# Mutating a nanobody against a Xanthomonadaceae SPOR domain

The surface covered by this nanobody combined a short strand, a helix and the loop between them with the end of another helix and the glycine-rich loop that followed it. It belonged to a SPOR domain-containing protein from Xanthomonadaceae. Every structure and outcome described here was computed, not measured.

Target sequence: MGILLQVASFASRENANRALSQLASAGIVGASVSDIVSGGRTLWRLRVAAEDHGRATELASRIAGLGFGRPQIVKD

Starting nanobody: EVQLQASGGGFVQPGGSLRLSCAASGYTLSNYNVGWFRQAPGKEREFVSAIRSSDSDTTYYADSVKGRFTISRDNSKNTVYLQMNSLRAEDTATYYCAPIWKVNPDNPLDFVDYWGQGTQVTVSS

Structure prediction before any mutation:
């Protein structure tokens, strides 16, 4: 299962998919978008899986370096 | 509710100062880029300033506000600020803060996911 990083939460599905595509174009694999209902609204969470903490740290730095927010480790 | 709210607007004389605050519920702002934008009556919404997430806290400013406005972040209060000094009549606008999911200085508005309510700043003699 590894480590799960959350890059961002979006109000717009279109923007979540745009962000996913940009990560993929930068060679970042293992990204996905999943929905959740929060306070009566649907949010789209952009997340990336990493094999371990070392890979997660590298991946978080790469994603932030592309101009995204800093990903945080999530535990669902 | 997951939203950023801008506050701290008001009436001020030319040359005066104001500090705007951007607070969030449901967001940990240290993980997000945060931008300030403004819209004057009859004009399009424009970029003012941004601060990156990350340890660097890299900042960006529109040319029209450089040297007068300062963006900053206080992670312990989950708040981003815009300190506006040397205000001029042309700074009159509704000011908005918003999460920017990717910082791109060439197209900063294109990466705003959601707009909240703004705060009015009026600079008048």
């Amino acid at each position: 299962m590894g480590i799960l990083l959350q890059v961002a939460s979006f109000a717009s599905r279109e923007n979540a998919n745009r962000a996913l595509s940009q990560l993929a174009s930068a060679g970042i694999v293992g990204a996905s978008v999943s929905d959740i209902v929060s306070g009566g609204r649907t949010l789209w969470r952009l997340r990336v899986a990493a094999e371990d903490h070392g890979r997660a740290t590298e991946l978080a730095s790469r994603i932030a370096g592309l101009g995204f927010g800093r990903p945080q480790i999530v535990k669902d | 509710e997951v939203q950023l709210q801008a506050s701290g607007g008001g009436f001020v004389q030319p040359g005066g100062s104001l500090r705007l605050s951007c607070a969030a519920s449901g967001y940990t702002l240290s993980n997000y880029n945060v931008g300030w934008f403004r819209q004057a009556p009859g004009k399009e919404r424009e970029f003012v300033s941004a601060i990156r997430s990350s340890d660097s806290d890299t900042t960006y400013y529109a040319d029209s506000v450089k040297g007068r406005f300062t963006i900053s972040r206080d992670n312990s209060k989950n708040t981003v600020y815009l300190q506006m000094n040397s205000l001029r009549a042309e700074d009159t606008a509704t000011y908005y803060c918003a999460p920017i999911w990717k910082v791109n200085p060439d197209n900063p508005l294109d990466f705003v996911d959601y707009w909240g309510q703004g705060t009015q700043v009026t600079v008048s003699s």

Residues are numbered sequentially along each chain, without an antibody numbering scheme. Each round made a mutation in the parent sequence, the best design up to that point, and was judged against it.

## Round 1: W101I

W101I, in CDR3, was computed to be unfavorable. The binder's Trp101 had rested against target Phe10, Arg18, Ala19, Gln22 and Phe68, whereas the isoleucine variant could not be placed reliably. A small branched side chain probably could not span the patch covered by the broad indole ring.

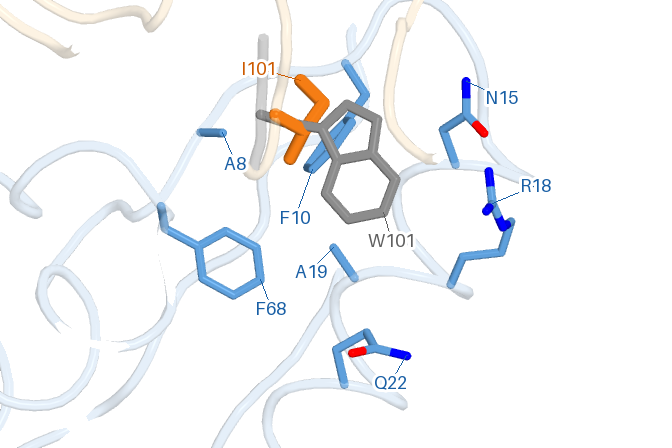
W101I near target Phe10, Arg18, Gln22 and Phe68, with the old side chain gray, the new one orange and target residues blue. These views use one predicted model apiece and draw its polar contacts as dashes; the text follows the consensus of the predictions, so the two can differ.

## Round 2: N33H

N33H, in CDR1, left the modelled interaction essentially unchanged. Histidine preserved Asn33's hydrogen bond to the target's Gly67 backbone, added one to the Gly69 backbone and touched Phe68. However, binder Asp55 lost its salt bridge to target Arg70, possibly offsetting those gains. The parent sequence kept asparagine.

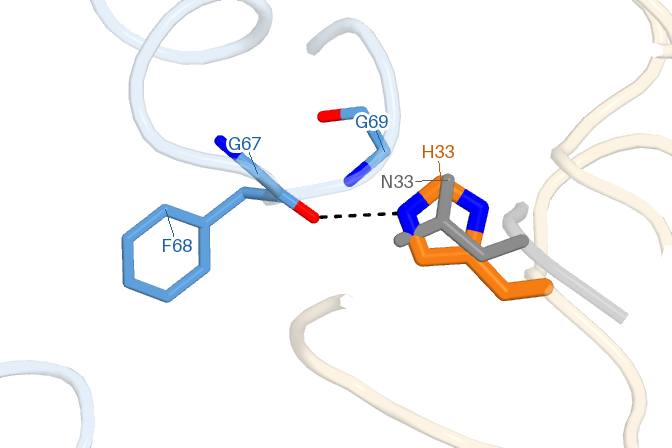
N33H beside target Gly67, Phe68 and Gly69.

## Round 3: D113I

With D113I, in CDR3, the modelled interface deteriorated. Binder Asp113 had lain against target Phe10 and Ala11, hydrogen bonding to Asn15 and the backbone of Ala11 and Ser12. Isoleucine's side chain cannot form such bonds, which may explain why no dependable binding arrangement emerged.

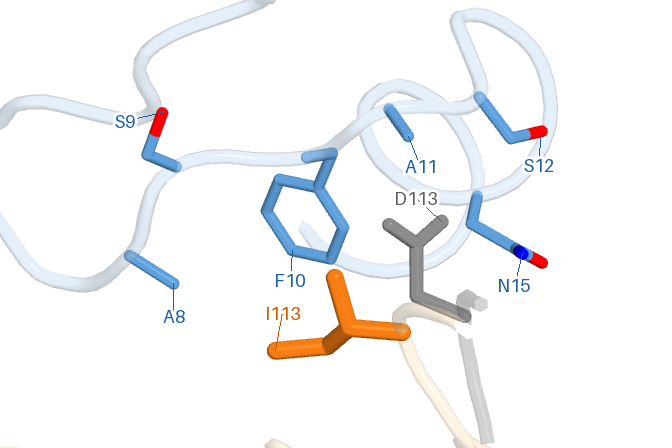
D113I laid onto the earlier design's pose, near target Phe10, Ala11, Ser12 and Asn15.

## Round 4: Y27M

Y27M, in CDR1, was computed to be favorable and entered the parent sequence. Binder Tyr27 had only grazed target Ser9, and methionine made no persistent contact with the target, so the contacts did not explain the gain.

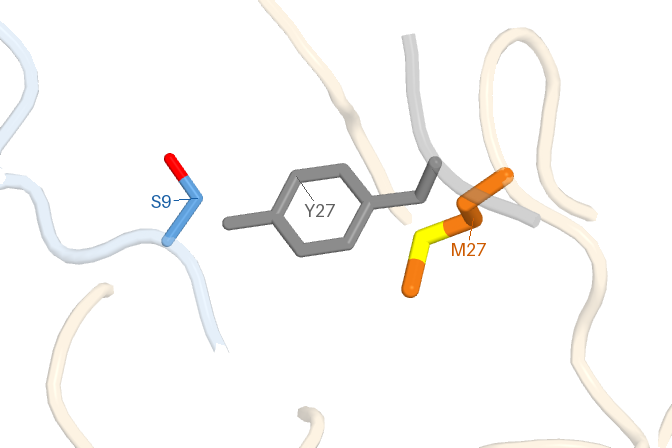
Y27M near target Ser9.

## Round 5: K102F

The modelled interaction got weaker with K102F, in CDR3. Like Lys102, phenylalanine leaned on target Gly67 and Phe68, but it could not supply lysine's hydrogen bond to Gln22, a plausible cost. Elsewhere, binder Arg52 lost contact with target Gly67, while binder Asp55 gained contact with target Ala64.

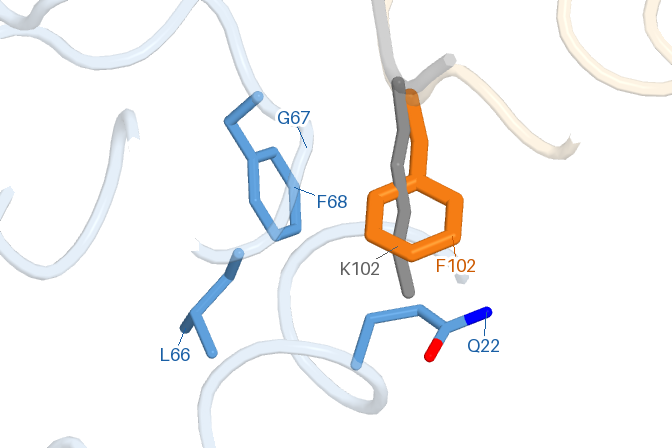
K102F beside target Gln22, Gly67 and Phe68.

## Round 6: D55R

D55R, in CDR2, was computed to be strongly unfavorable. Binder Asp55 had formed a salt bridge with target Arg70, and the variant had no trustworthy placement. Reversing the charge presumably turned attraction into repulsion.

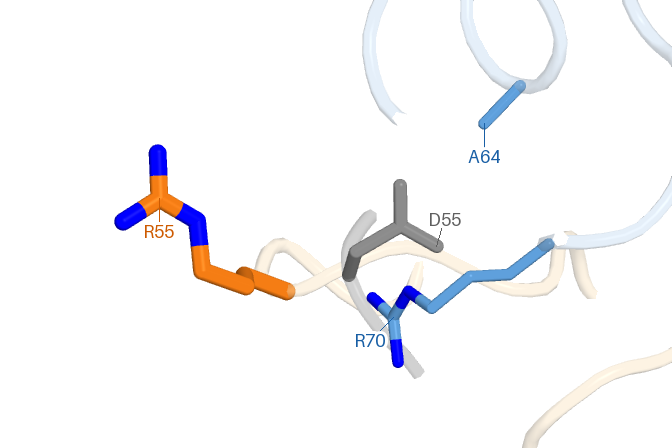
D55R near target Ala64 and Arg70.

## Round 7: D113E

D113E made the modelled interaction much weaker. Glutamate retained the negative charge, yet the position of the binder became uncertain. Its extra methylene probably carried the carboxylate past the spot where aspartate had bonded to target Ala11, Ser12 and Asn15, suggesting that reach mattered as well as charge.

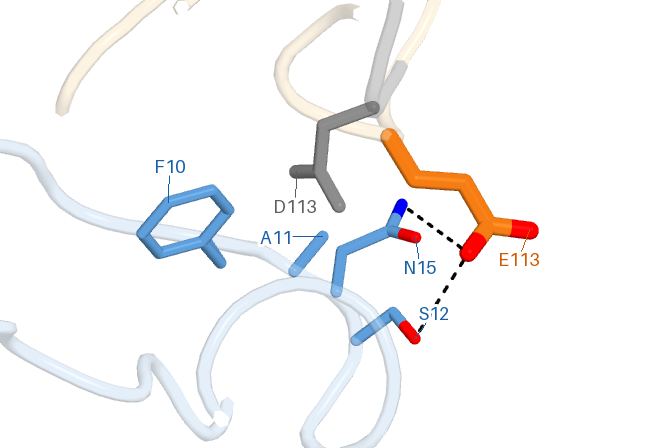
D113E near target Phe10, Ala11, Ser12 and Asn15.

## Round 8: D113M

The modelled interface deteriorated sharply with D113M. The binder took up a different pose, in which Met113 touched target Gly69 and hydrogen bonded through its own backbone to Gln6. These contacts apparently could not replace aspartate's hold on the target's Ala11 and Ser12 loop.

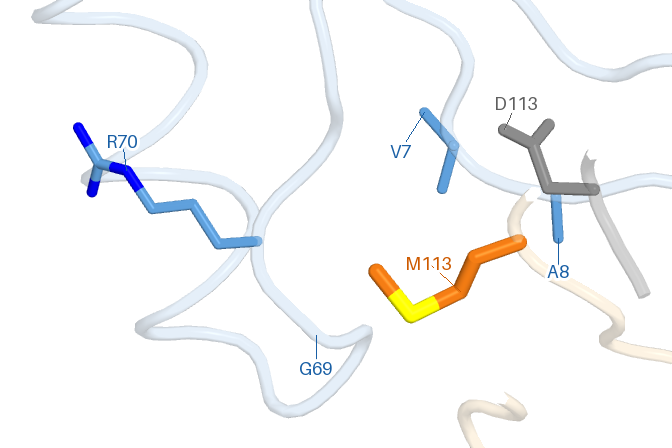
D113M near target Val7, Ala8, Gly69 and Arg70, with the old binder laid onto the new pose.

## Round 9: S53N

For S53N, in CDR2, the computed effect was very unfavorable. Ser53 had only brushed target Phe68, Gly69 and Arg70, while asparagine pressed against Gly69 and bonded to the Arg70 backbone. Although binder Tyr114 also reached target Ala11, the binder lost Asn31's backbone hydrogen bond and Asp55's salt bridge, both to Arg70, along with Arg52's contact with Gly67. The larger side chain seemed to win its contacts at its neighbors' expense.

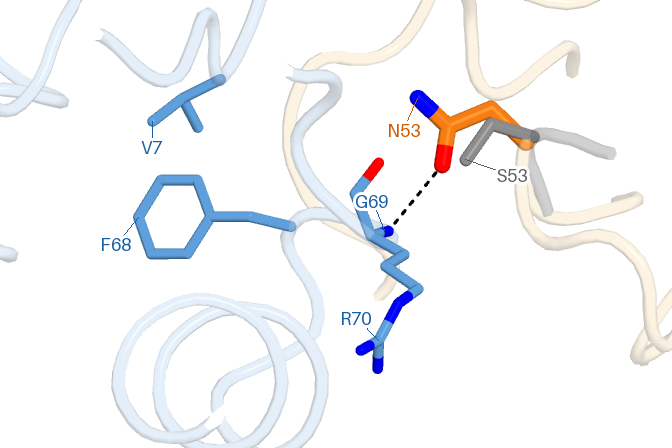
S53N near target Phe68, Gly69 and Arg70, with the old binder laid onto the new pose.

## Round 10: S53T

S53T was computed to be roughly neutral. Threonine settled against target Gly69, binder Asn31 gained contact with target Arg70, and binder Tyr32 bonded to target Gln72, although binder Arg52 again left Gly67. An added methyl group seemed easier to accommodate than asparagine's amide. Serine stayed in the parent sequence.

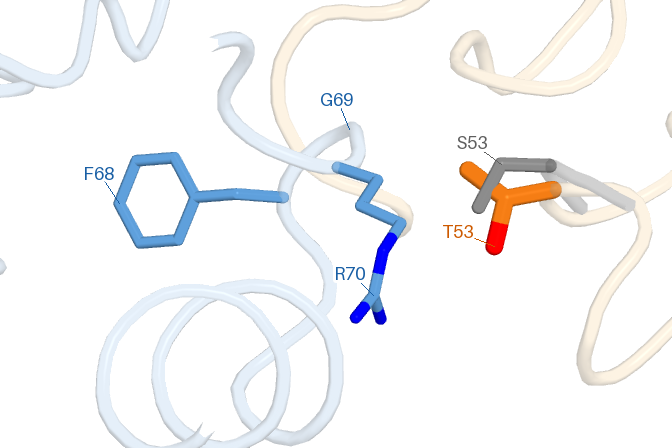
S53T beside target Phe68, Gly69 and Arg70.

## Round 11: V103F

The modelled interface improved with V103F, in CDR3, and the mutation was carried forward. Valine and phenylalanine made the same backbone-to-backbone hydrogen bond with target Gly67. Binder Lys102 now also rested against target Gln22, and the binder's framework Glu1 gained a backbone hydrogen bond to target Ser38. The ring itself added no target contact, so its benefit may have been indirect.

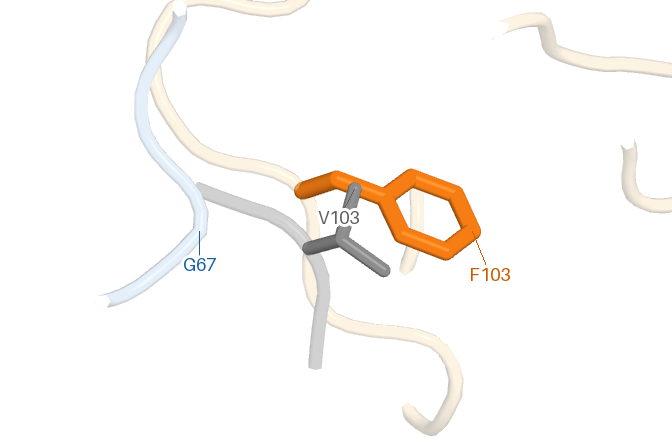
V103F next to target Gly67.

## Round 12: K102R

K102R made the modelled interaction weaker. Arginine preserved lysine's charge, its hydrogen bond to target Gln22 and its contacts with Gln22, Gly67 and Phe68, and even added a bond to the Leu66 backbone. The contacts left this decline unexplained.

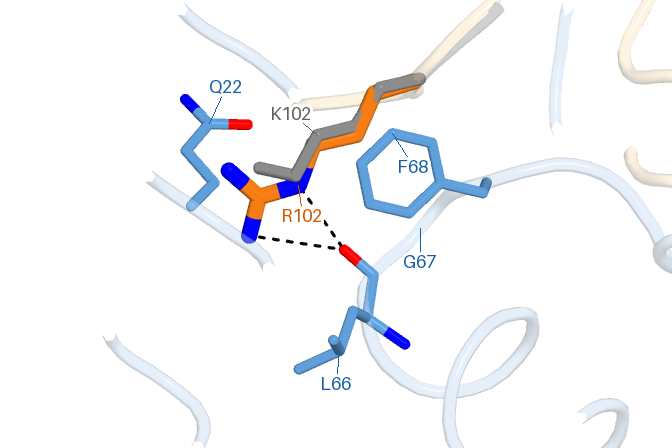
K102R among target Gln22, Leu66, Gly67 and Phe68.

## Round 13: D113V

D113V was computed to be highly unfavorable. The binder shifted to another pose, with Val113 merely skimming target Gln6, Val7, Ala8 and Arg70. Valine is near aspartate in size but nonpolar, so compactness alone appeared insufficient to hold the target's Ala11 and Ser12 loop.

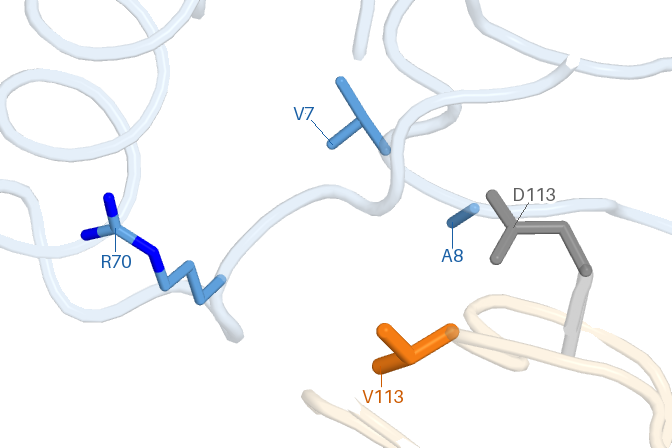
D113V near target Val7, Ala8 and Arg70, with the old binder laid onto the new pose.

## Round 14: D113I

When D113I was repeated in the parent sequence containing Y27M and V103F, the modelled interaction got far weaker. As in round 3, no reliable arrangement was found. The intervening mutations evidently did not compensate for removing aspartate's hydrogen bonds to target Ala11, Ser12 and Asn15.

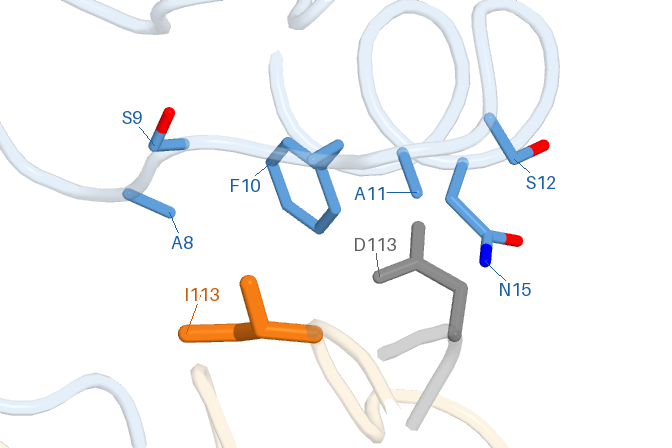
D113I laid onto the earlier design's pose, beside target Phe10, Ala11, Ser12 and Asn15.

## Round 15: F111Y

With F111Y, in CDR3, the modelled interaction got stronger, and the variant became the parent sequence. Binder Phe111 had lain against target Phe10, Asn15, Arg18, Ala19 and Gln22, whereas tyrosine made only glancing contact with Arg18 and Gln22. Binder Lys102 also stopped resting against Gln22, though their hydrogen bond remained. The added hydroxyl might suit a more exposed position, but the contacts did not account for the gain.

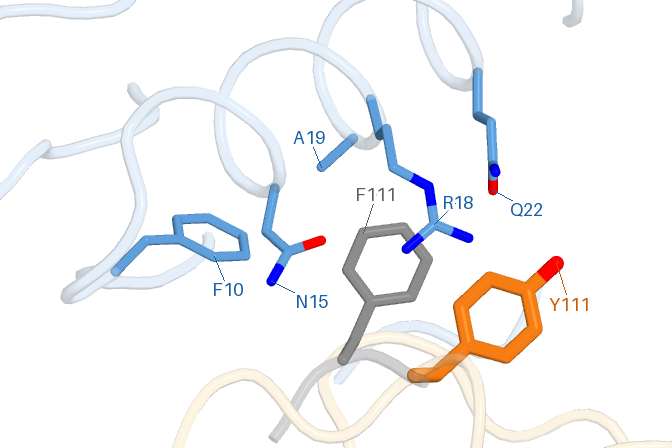
F111Y near target Phe10, Asn15, Arg18, Ala19 and Gln22.

## Round 16: K102G

K102G caused the modelled interface to deteriorate severely. Glycine removed the side chain that had bonded to target Gln22 and lain along Gly67 and Phe68, and the binder could no longer be positioned with confidence. Extra flexibility in CDR3 may have compounded the loss.

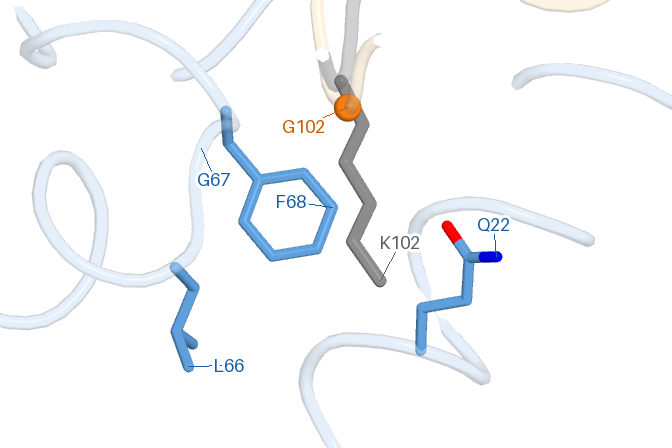
K102G near target Gln22, Gly67 and Phe68.

## Round 17: R52K

The computed effect of R52K, in CDR2, was strongly unfavorable. Binder Arg52 had bonded to the backbone of target Ala64 and Phe68 and touched Gly67, but lysine held no lasting contact. Despite new contacts from binder Asn31 and Trp101, Asn31 lost its bond to target Gln72, Glu1 its bond to Ser38, and Asp55 its close fit against Arg70. Arginine's broad guanidinium probably bridged backbone carbonyls in a way that lysine's amine could not.

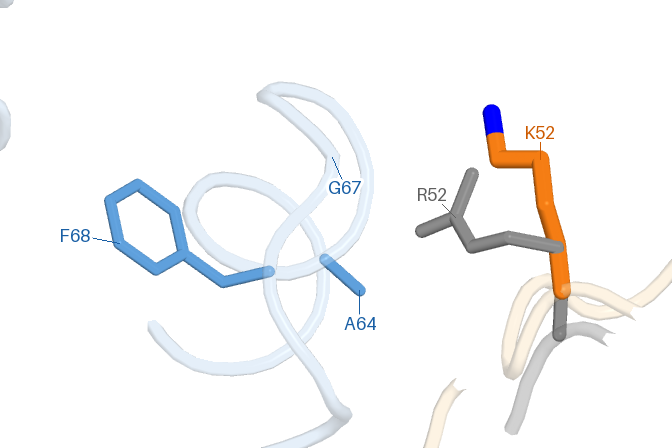
R52K near target Ala64, Gly67 and Phe68.

## The final design

The best design came from round 15 and carried Y27M, V103F and F111Y. Its interface was predicted with confidence, and its modelled interaction was much stronger than that of the starting nanobody.

Final sequence: EVQLQASGGGFVQPGGSLRLSCAASGMTLSNYNVGWFRQAPGKEREFVSAIRSSDSDTTYYADSVKGRFTISRDNSKNTVYLQMNSLRAEDTATYYCAPIWKFNPDNPLDYVDYWGQGTQVTVSS

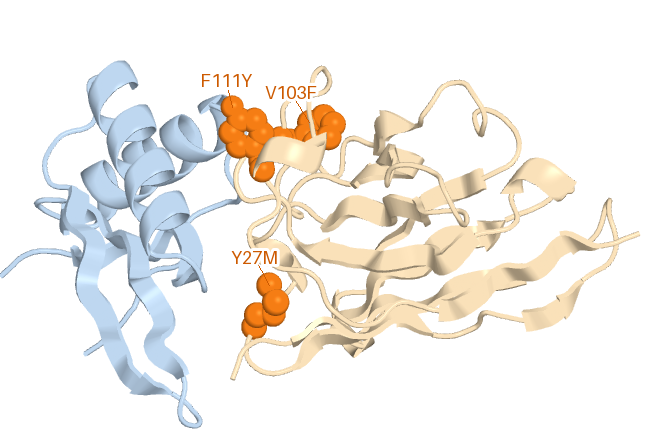
The final complex, with the target pale blue, the binder pale orange and side chains that differ from the start as orange spheres.

## What the target asked of a binder

The predictions favored a broad aromatic at binder position 101, where tryptophan covered the patch around target Phe10 and Phe68, and a short carboxylate at 113, where aspartate met target Ala11, Ser12 and Asn15. Along the target's glycine-rich loop, they favored the binder's Arg52 for backbone hydrogen bonds, Lys102 reaching across to target Gln22, and acidic Asp55 opposite target Arg70. Binder position 53 suited a small serine or threonine, and 33 accepted asparagine or histidine.

The computed gains came from Met27, Phe103 and Tyr111, binder side chains with little direct target contact. The predictions argued against shrinking Trp101, lengthening Asp113 or making it nonpolar, reversing the charge at 55, and placing asparagine at 53. They also disfavored phenylalanine or glycine at 102, and even the seemingly conservative exchange of lysine and arginine at 52 or 102.